The target is a viral DNA polymerase I, or possibly one domain of it: MTIQTNVLNLTENEKKSGFQILETLEKGHFRDTLEDAINGGKMSDAERQTLRCVLNNIADTQPSLFKVHNDFIFALMVFSGI

The starting antibody Fv, numbered sequentially along each chain (H: heavy, L: light, target residues unprefixed), is: VH: QVQLQESGPGLVKPSETLSLTCTVSGFSVSGDFWHWVRQAPGKGLEWLGVITSSGRTYYNTPFTSRLTISVDTSKNQFSLKLSSVTAADTAVYYCARMDGLYLDHWGQGTLVTVSS VL: EIVLTQSPDFQSVTPKEKVTITCRASQSVVSFLHWYQQKPDQSPKLLIKHAKKLESGIPSRFSGSGSGTDFTLTINSLEAEDAATYYCQQLYYFPLTFGQGTKLEIK

Backbone model:
């Protein structure tokens, strides 16, 4: 099996959810990394780990987003599971 | 109330394709995440894969070449096809709905035996 | 892949006793660890979600605790109907994994 592992591939609906989540985050490195990922940026292993930290933060502070934006969250979860 | 029911042949010959359908009632199949899980006789639970509300599929690593999960919104069903089966694929197969990264509703399970 | 290791694999217990089952994850899953009960010849049933939240309709004798890598399912004052196999599960890291199961029998 071959998967493009350095780009988060999103549908248009997942992108919309991603941008809605982005607006809930404080400005900073986490938000910037997530924005780059949503926009199709190539992600290093370090950036993928940063995306996992974003997920951890959402899980701790906004767990309802795991339900409301489940398609995007799941895609991000799979992508960031290094 | 959400209810799930597996259906399909209980006996499949080696090298053939195992095909199962889960009929969902009480909720739209297009609105949620739908999983397949199996359990070999006397063994633990093994996750097979998921189809998401956007129609994406994610499969457990051992099954990526043999497994297909699909949705039929007109019948409110989702399906499993597992190709090239062997005796090792003999198991009870469960369909399940995901909420919050946990499986809150399960079908009753259906035994599929792979035998000549 | 996250390995969930349960302990014990099997336990024979007397009714009314307190029972503790553990689940250890190979990496932190924060609090995204869930518990299922599977009675003989039945499908699994969700007991506890997010480490410690009881699913609706589950008796209060069941409780869960833990975070990170170490999780515990507790049954206070065991009933005969609690004879089952118990599984932990995570999906915080893909792929979804289950523990190997803990079988409880009632003496």
């Amino acid at each position: 099996m071959t998967i493009q592992t350095n780009v988060l591939n999103l549908t248009e609906n997942e992108k919309k959810s991603g941008f809605q989540i982005l607006e809930t985050l404080e400005k900073g490195h986490f938000r910037d990394t997530l924005e780059d990922a949503i926009n199709g940026g190539k992600m290093s292993d370090a950036e993928r780990q940063t995306l996992r930290c974003v997920l951890n933060n959402i899980a701790d502070t906004q767990p309802s987003l795991f339900k409301v934006h489940n398609d995007f969250i799941f895609a991000l979860m799979v992508f960031s599971g290094i | 109330q959400v209810q799930l029911q597996e259906s399909g042949p209980g006996l499949v010959k080696p090298s053939e394709t195992l095909s199962l359908t889960c009929t969902v009632s009480g909720f739209s199949v297009s609105g949620d995440f739908w999983h397949w899980v199996r359990q070999a006789p006397g063994k633990g639970l093994e996750w097979l894969g998921v189809i998401t509300s956007s129609g994406r599929t994610y499969y457990n690593t051992p099954f990526t070449s043999r497994l297909t999960i699909s949705v039929d919104t007109s019948k409110n069903q989702f399906s499993l096809k597992l190709s090239s089966v062997t005796a090792a694929d003999t198991a009870v197969y469960y369909c399940a709905r995901m909420d919050g990264l946990y499986l809150d509703h399960w079908g009753q399970g259906t035994l599929v035996t792979v035998s000549s | 892949e996250i390995v969930l290791t349960q302990s014990p694999d099997f336990q024979s217990v007397t009714p009314k006793e307190k029972v503790t089952i553990t689940c250890r994850a190979s990496q932190s899953v924060v609090s995204f660890l869930h518990w299922y009960q599977q009675k003989p010849d039945q499908s699994p049933k969700l007991l506890i979600k997010h480490a410690k939240k009881l699913e609706s309709g589950i008796p209060s004798r069941f409780s869960g605790s833990g975070s990170g890598t170490d999780f515990t399912l507790t049954i206070n004052s065991l009933e005969a109907e609690d004879a089952a196999t118990y599984y932990c599960q995570q999906l915080y890291y893909f792929p979804l994994t289950f523990g190997q199961g803990t079988k409880l029998e009632i003496k």

All structures and binding effects described here are computed predictions, not measurements.

Applied to the starting design, the first incumbent, H:Phe33→Leu + L:Tyr93→Asp is predicted to disfavor binding. Originally, H:Phe33 in CDR-H1 rests against Asn70, Asp71 and Phe74, and L:Tyr93 in CDR-L3 against Arg52 and Gly81. The variant cannot be placed reliably on the target, so contacts do not reveal which lost ring matters. It is discarded.

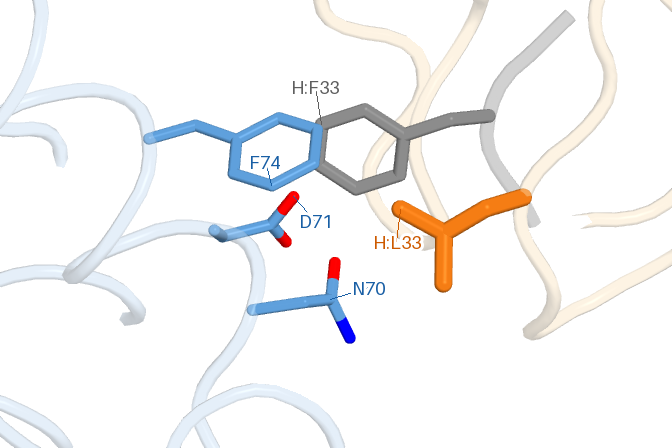
H:Phe33→Leu beside Asn70, Asp71 and Phe74, with the old side chain gray, the new one orange and target residues blue. The close-ups each come from a single predicted structure, whose polar contacts are dashed; the text goes by what most predictions agree on, which may be fewer bonds.

H:Phe33→Leu alone strengthens predicted binding, and this variant becomes the incumbent. The smaller leucine keeps the contact with Asn70 but gives up Asp71 and Phe74, which does not itself explain the gain. The result does implicate L:Tyr93→Asp in the preceding loss, perhaps because a short carboxylate cannot replace a ring lying along Arg52.

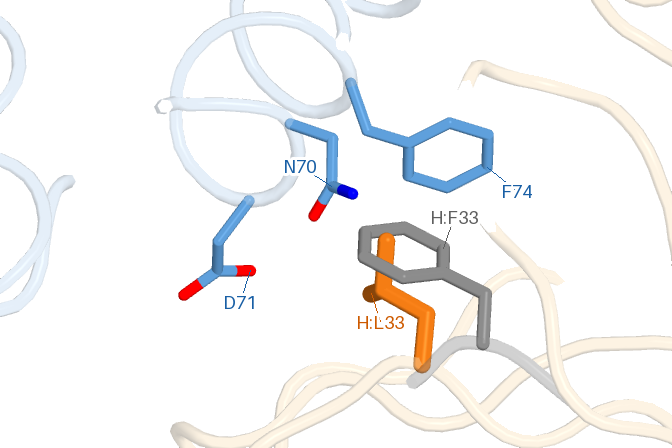
H:Phe33→Leu with target residues Asn70, Asp71 and Phe74.

The H:Thr52→Tyr + L:Tyr92→Ser variant is expected to associate far less readily than the incumbent. H:Thr52 in CDR-H2 only grazes Glu14, Asp71 and Phe74. L:Tyr92 hydrogen-bonds to Asn56 and, through its backbone, to Arg52, while leaning on Ala59 and Phe66. No dependable complex emerges, and neither substitution can be blamed on this evidence alone.

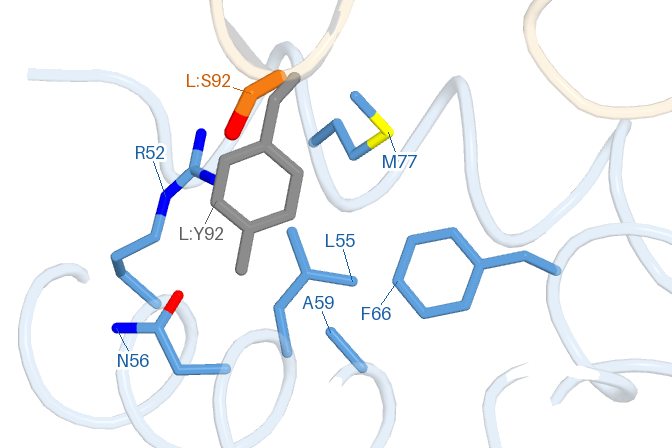
L:Tyr92→Ser overlaid on the earlier pose, near Arg52, Asn56, Ala59 and Phe66.

The modelled grip of the H:Ser53→Val + H:Gly100→Arg variant loosens. Valine forfeits the hydrogen bond from H:Ser53 to Asp71 and merely brushes Asn70. In CDR-H3, arginine exchanges glycine's faint contacts with Lys67 and Asn70 for equally faint ones with Pro63, Ser64 and Phe66. CDR-L3 also loses packing, and H:Arg97 approaches the like-charged Lys67. Any of these changes could contribute, and the incumbent stands.

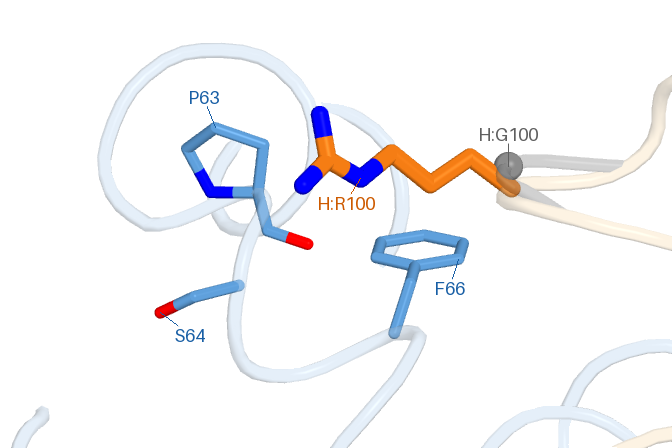
H:Gly100→Arg near Pro63, Ser64 and Phe66, with the old binder overlaid on the new pose.

Predicted binding under H:Thr52→Tyr + H:Ser53→Gly is severely impaired. The pair adds bulk near Glu14, Asp71 and Phe74 while removing the neighboring serine's hydroxyl, a natural partner for Asp71. The new contacts cannot be trusted, although suspicion falls on H:Tyr52, which again accompanies a large loss.

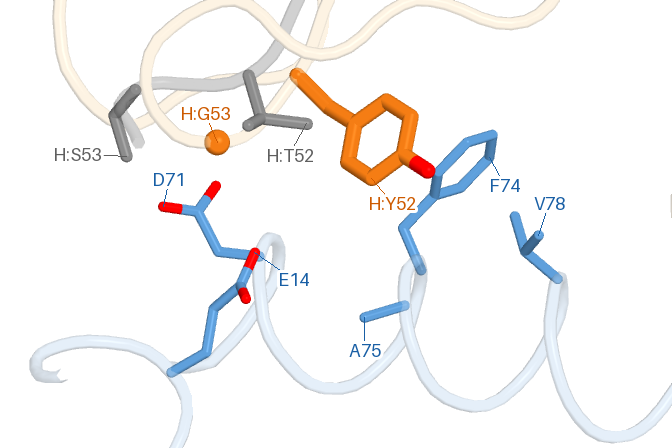
H:Thr52→Tyr + H:Ser53→Gly with Glu14, Asp71, Phe74, Ala75 and Val78.

Carrying L:Leu91→Asn, the antibody is predicted to be a much weaker binder than the incumbent. This CDR-L3 leucine lies against Phe74, whereas the asparagine variant finds no convincing placement. In this arrangement, a polar amide may be costly to bury beside the target's aromatic ring. Leucine is retained.

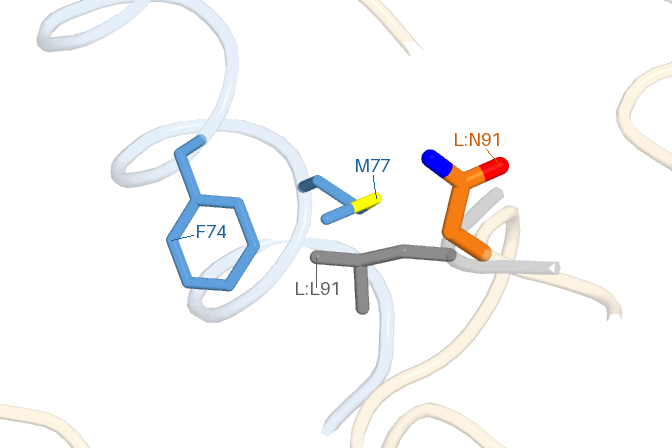
L:Leu91→Asn beside Phe74 and Met77.

Applied to the incumbent, L:Val30→Leu + L:Tyr92→Ser strongly favors computed binding. In CDR-L1, valine scarcely reaches Asp60, whereas the longer leucine settles against Arg52 and Asn56. L:Ser92 surrenders the tyrosine's contacts with Asn56, Ala59 and Phe66 but hydrogen-bonds to Arg52. The binder shifts, forming backbone hydrogen bonds from H:Gly31 to Asn70 and from L:Ser28 to Arg52. In exchange, H:Ser54 loses its bond to Glu14, L:Phe94 leaves Phe74, and H:Arg97 nears Lys67. Removing the ring may let CDR-L1 move closer, but the substitutions' effects cannot be separated. Both are carried forward.

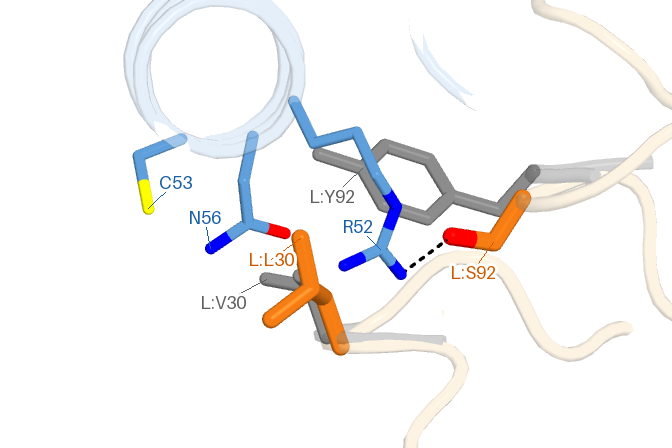
L:Val30→Leu + L:Tyr92→Ser near Arg52, Cys53 and Asn56, with the old binder overlaid on the new pose.

H:Thr52→Tyr + H:Asp99→Glu greatly weakens predicted binding. In the new incumbent, H:Thr52 makes only glancing contact with Asp71, as does H:Asp99 of CDR-H3 with Phe66 and Lys67. Both replacements are larger, so crowding is plausible, but there is no reliable structure to confirm it.

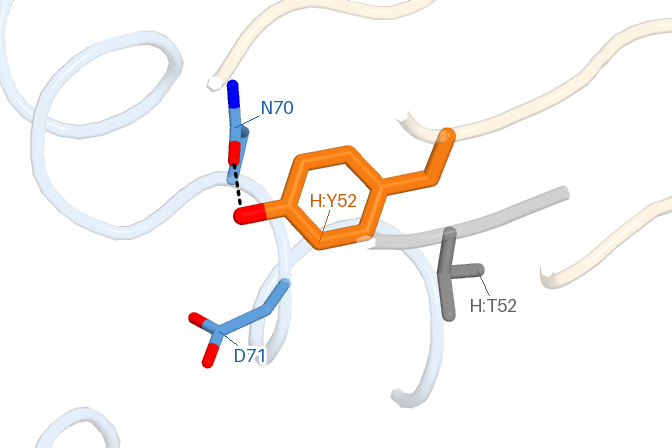
H:Thr52→Tyr beside Asn70 and Asp71.

The H:Ser54→Asp + L:Phe32→Leu variant is modelled as associating much less readily. H:Ser54 bonds through its backbone to Asp71, whereas aspartate meets Thr11 and brings negative charge close to Glu14. In CDR-L1, L:Phe32 spans Leu55, Asn56, Ala59 and Phe66, while leucine only skims the latter two. Repulsion and lost packing are both credible causes, and neither substitution is kept.

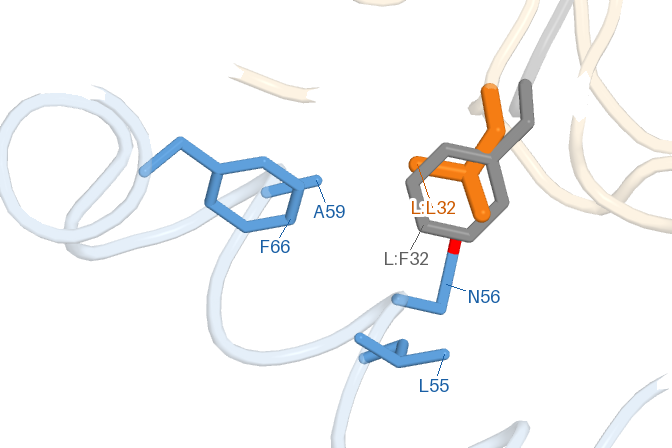
L:Phe32→Leu with Leu55, Asn56, Ala59 and Phe66.

With H:Thr52→Arg + H:Ser53→Tyr, the predicted grip on the target loosens sharply. The incumbent's threonine sits lightly beside Asp71, which H:Ser53 holds through both backbone and side chain. The variant's placement is uncertain, but such bulky residues probably do not suit a loop that approaches the carboxylate so closely.

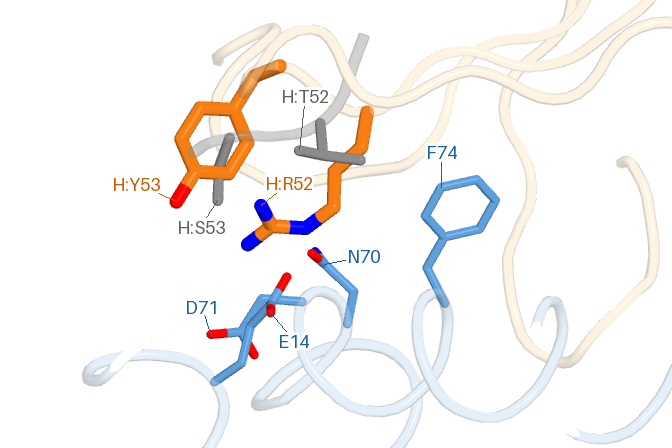
H:Thr52→Arg + H:Ser53→Tyr near Glu14, Asn70, Asp71 and Phe74.

Computed binding under H:Thr52→Tyr alone is greatly impaired, and again no trustworthy complex results. Tyrosine is therefore sufficient for a large loss in this background. Although threonine hardly engages Asp71, every variant that enlarges it fares badly, suggesting that a position with little contact can still have little room.

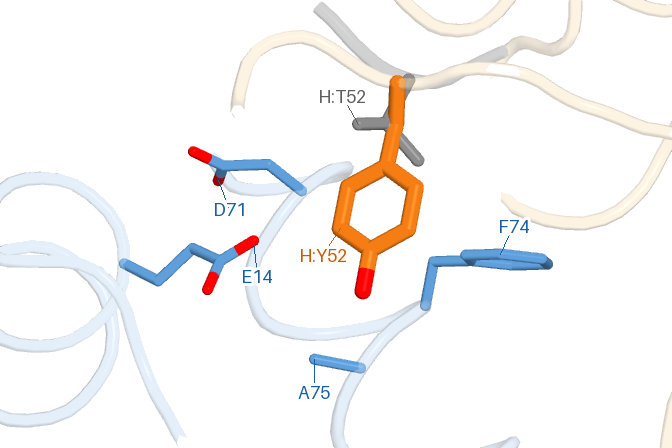
H:Thr52→Tyr with Glu14, Asp71, Phe74 and Ala75.

Carrying H:Ser53→Gly, the antibody is expected to bind far more weakly. The serine's hydrogen bonds to Asp71 disappear, and glycine makes no lasting contact. As the binder shifts, H:Ser54 loses Asp71, H:Arg56 loses the Asn9 backbone and H:Met98 leaves Phe74. New contacts, including a bond from H:Thr52 to Asp71, evidently do not compensate. Serine appears to anchor CDR-H2 and is retained.

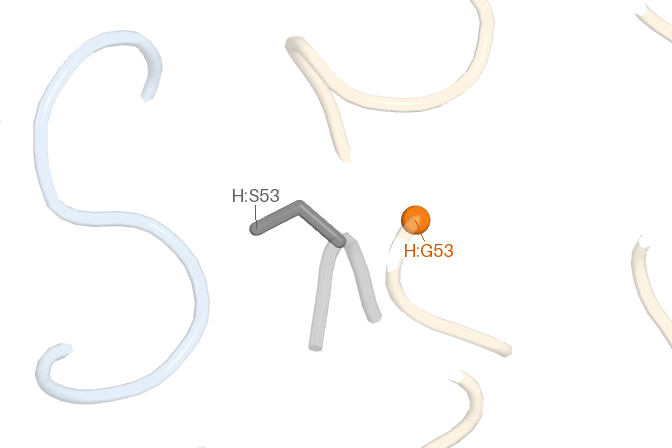
H:Ser53→Gly, with the old binder overlaid on the new pose and no target residue near enough to draw.

Applied to the incumbent, H:Tyr58→Phe + L:Phe32→Ile strongly disfavors predicted binding. In CDR-H2, H:Phe58 preserves the tyrosine's packing against Phe74 and Val78. L:Ile32, however, reduces the ring's broad footprint to a marginal contact with Leu55, and the backbone bonds from H:Gly31 and L:Ser28 are lost, although L:His50 now reaches Phe66. The light-chain substitution is the likelier cause, but it is not isolated.

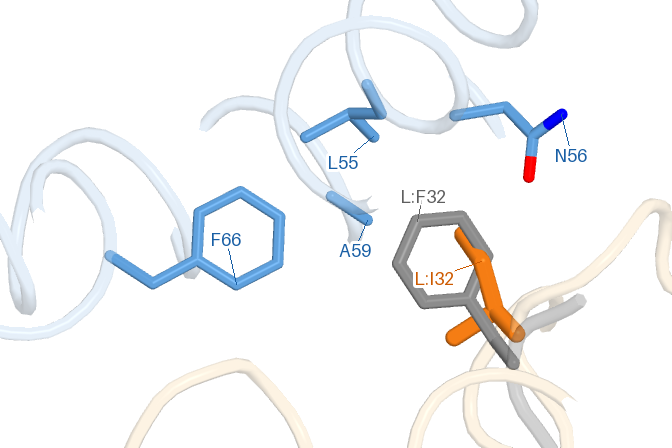
L:Phe32→Ile with Leu55, Asn56, Ala59 and Phe66.

L:Phe94→Tyr markedly weakens modelled binding. This CDR-L3 ring moves from Val78 to Phe74 and Met77. H:Thr52 and H:Arg56 gain contact with Phe74 as H:Met98 loses it, and the backbone bonds from H:Ser54 to Asp71 and L:Ser28 to Arg52 break. Accommodating a hydroxyl at this nonpolar patch seems to disturb both chains, and the incumbent stands.

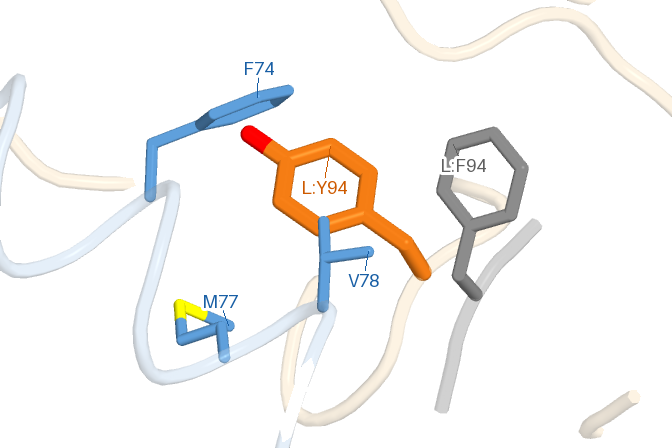
L:Phe94→Tyr beside Phe74, Met77 and Val78.

Predicted binding under H:Gly100→Ser + L:Leu91→Ser is improved, and both substitutions are kept. H:Ser100 sits against Phe66, which glycine only grazes. L:Ser91 relinquishes leucine's packing with Phe74 and Met77, keeping just a light touch on the latter. The Phe66 contact may outweigh that loss, though neither substitution is tested alone. Serine may be tolerated where L:Asn91 is not because it is smaller, or because the pose has since changed.

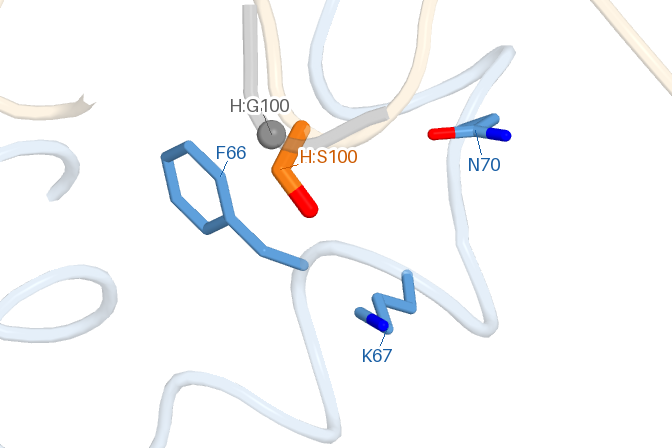
H:Gly100→Ser near Phe66, Lys67 and Asn70.

The best design, predicted to bind far better than the start and with a confidently modelled interface, carries H:Phe33→Leu + H:Gly100→Ser + L:Val30→Leu + L:Leu91→Ser + L:Tyr92→Ser: VH: QVQLQESGPGLVKPSETLSLTCTVSGFSVSGDLWHWVRQAPGKGLEWLGVITSSGRTYYNTPFTSRLTISVDTSKNQFSLKLSSVTAADTAVYYCARMDSLYLDHWGQGTLVTVSS VL: EIVLTQSPDFQSVTPKEKVTITCRASQSVLSFLHWYQQKPDQSPKLLIKHAKKLESGIPSRFSGSGSGTDFTLTINSLEAEDAATYYCQQSSYFPLTFGQGTKLEIK

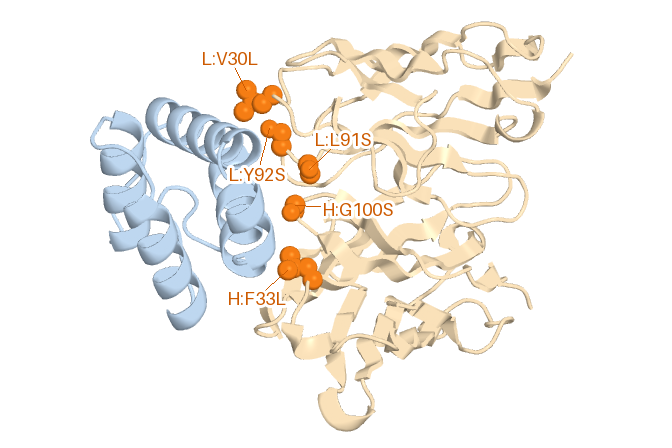
The final complex, with the target pale blue, the binder pale orange and side chains that differ from the start as orange spheres.

The predictions favor a binder that covers the target's helical, nonpolar surface at Phe66, Phe74, Met77 and Val78 with hydrophobic side chains. H:Leu33, H:Val50, H:Met98 and H:Leu101 supply these, together with rings at H:Tyr58, L:Phe32 and L:Phe94. Around this core, they favor polar partners: H:Ser53 and H:Ser54 for Asp71, H:Arg56 for Glu14, and H:Asp99 for Lys67. Arg52 is best served by packing from L:Leu30 and L:Tyr93 alongside a hydrogen bond from the small L:Ser92, while H:Ser100 and L:Ser91 are favored as a pair.

The predictions disfavor bulk in place of H:Thr52, loss of the H:Ser53 hydroxyl, an added hydroxyl on L:Phe94 and, at least in the earlier pose, L:Asn91. On the less direct evidence of paired substitutions, they also argue against acidic replacements for H:Ser54 or L:Tyr93, the large H:Arg100, and aliphatic replacements for L:Phe32.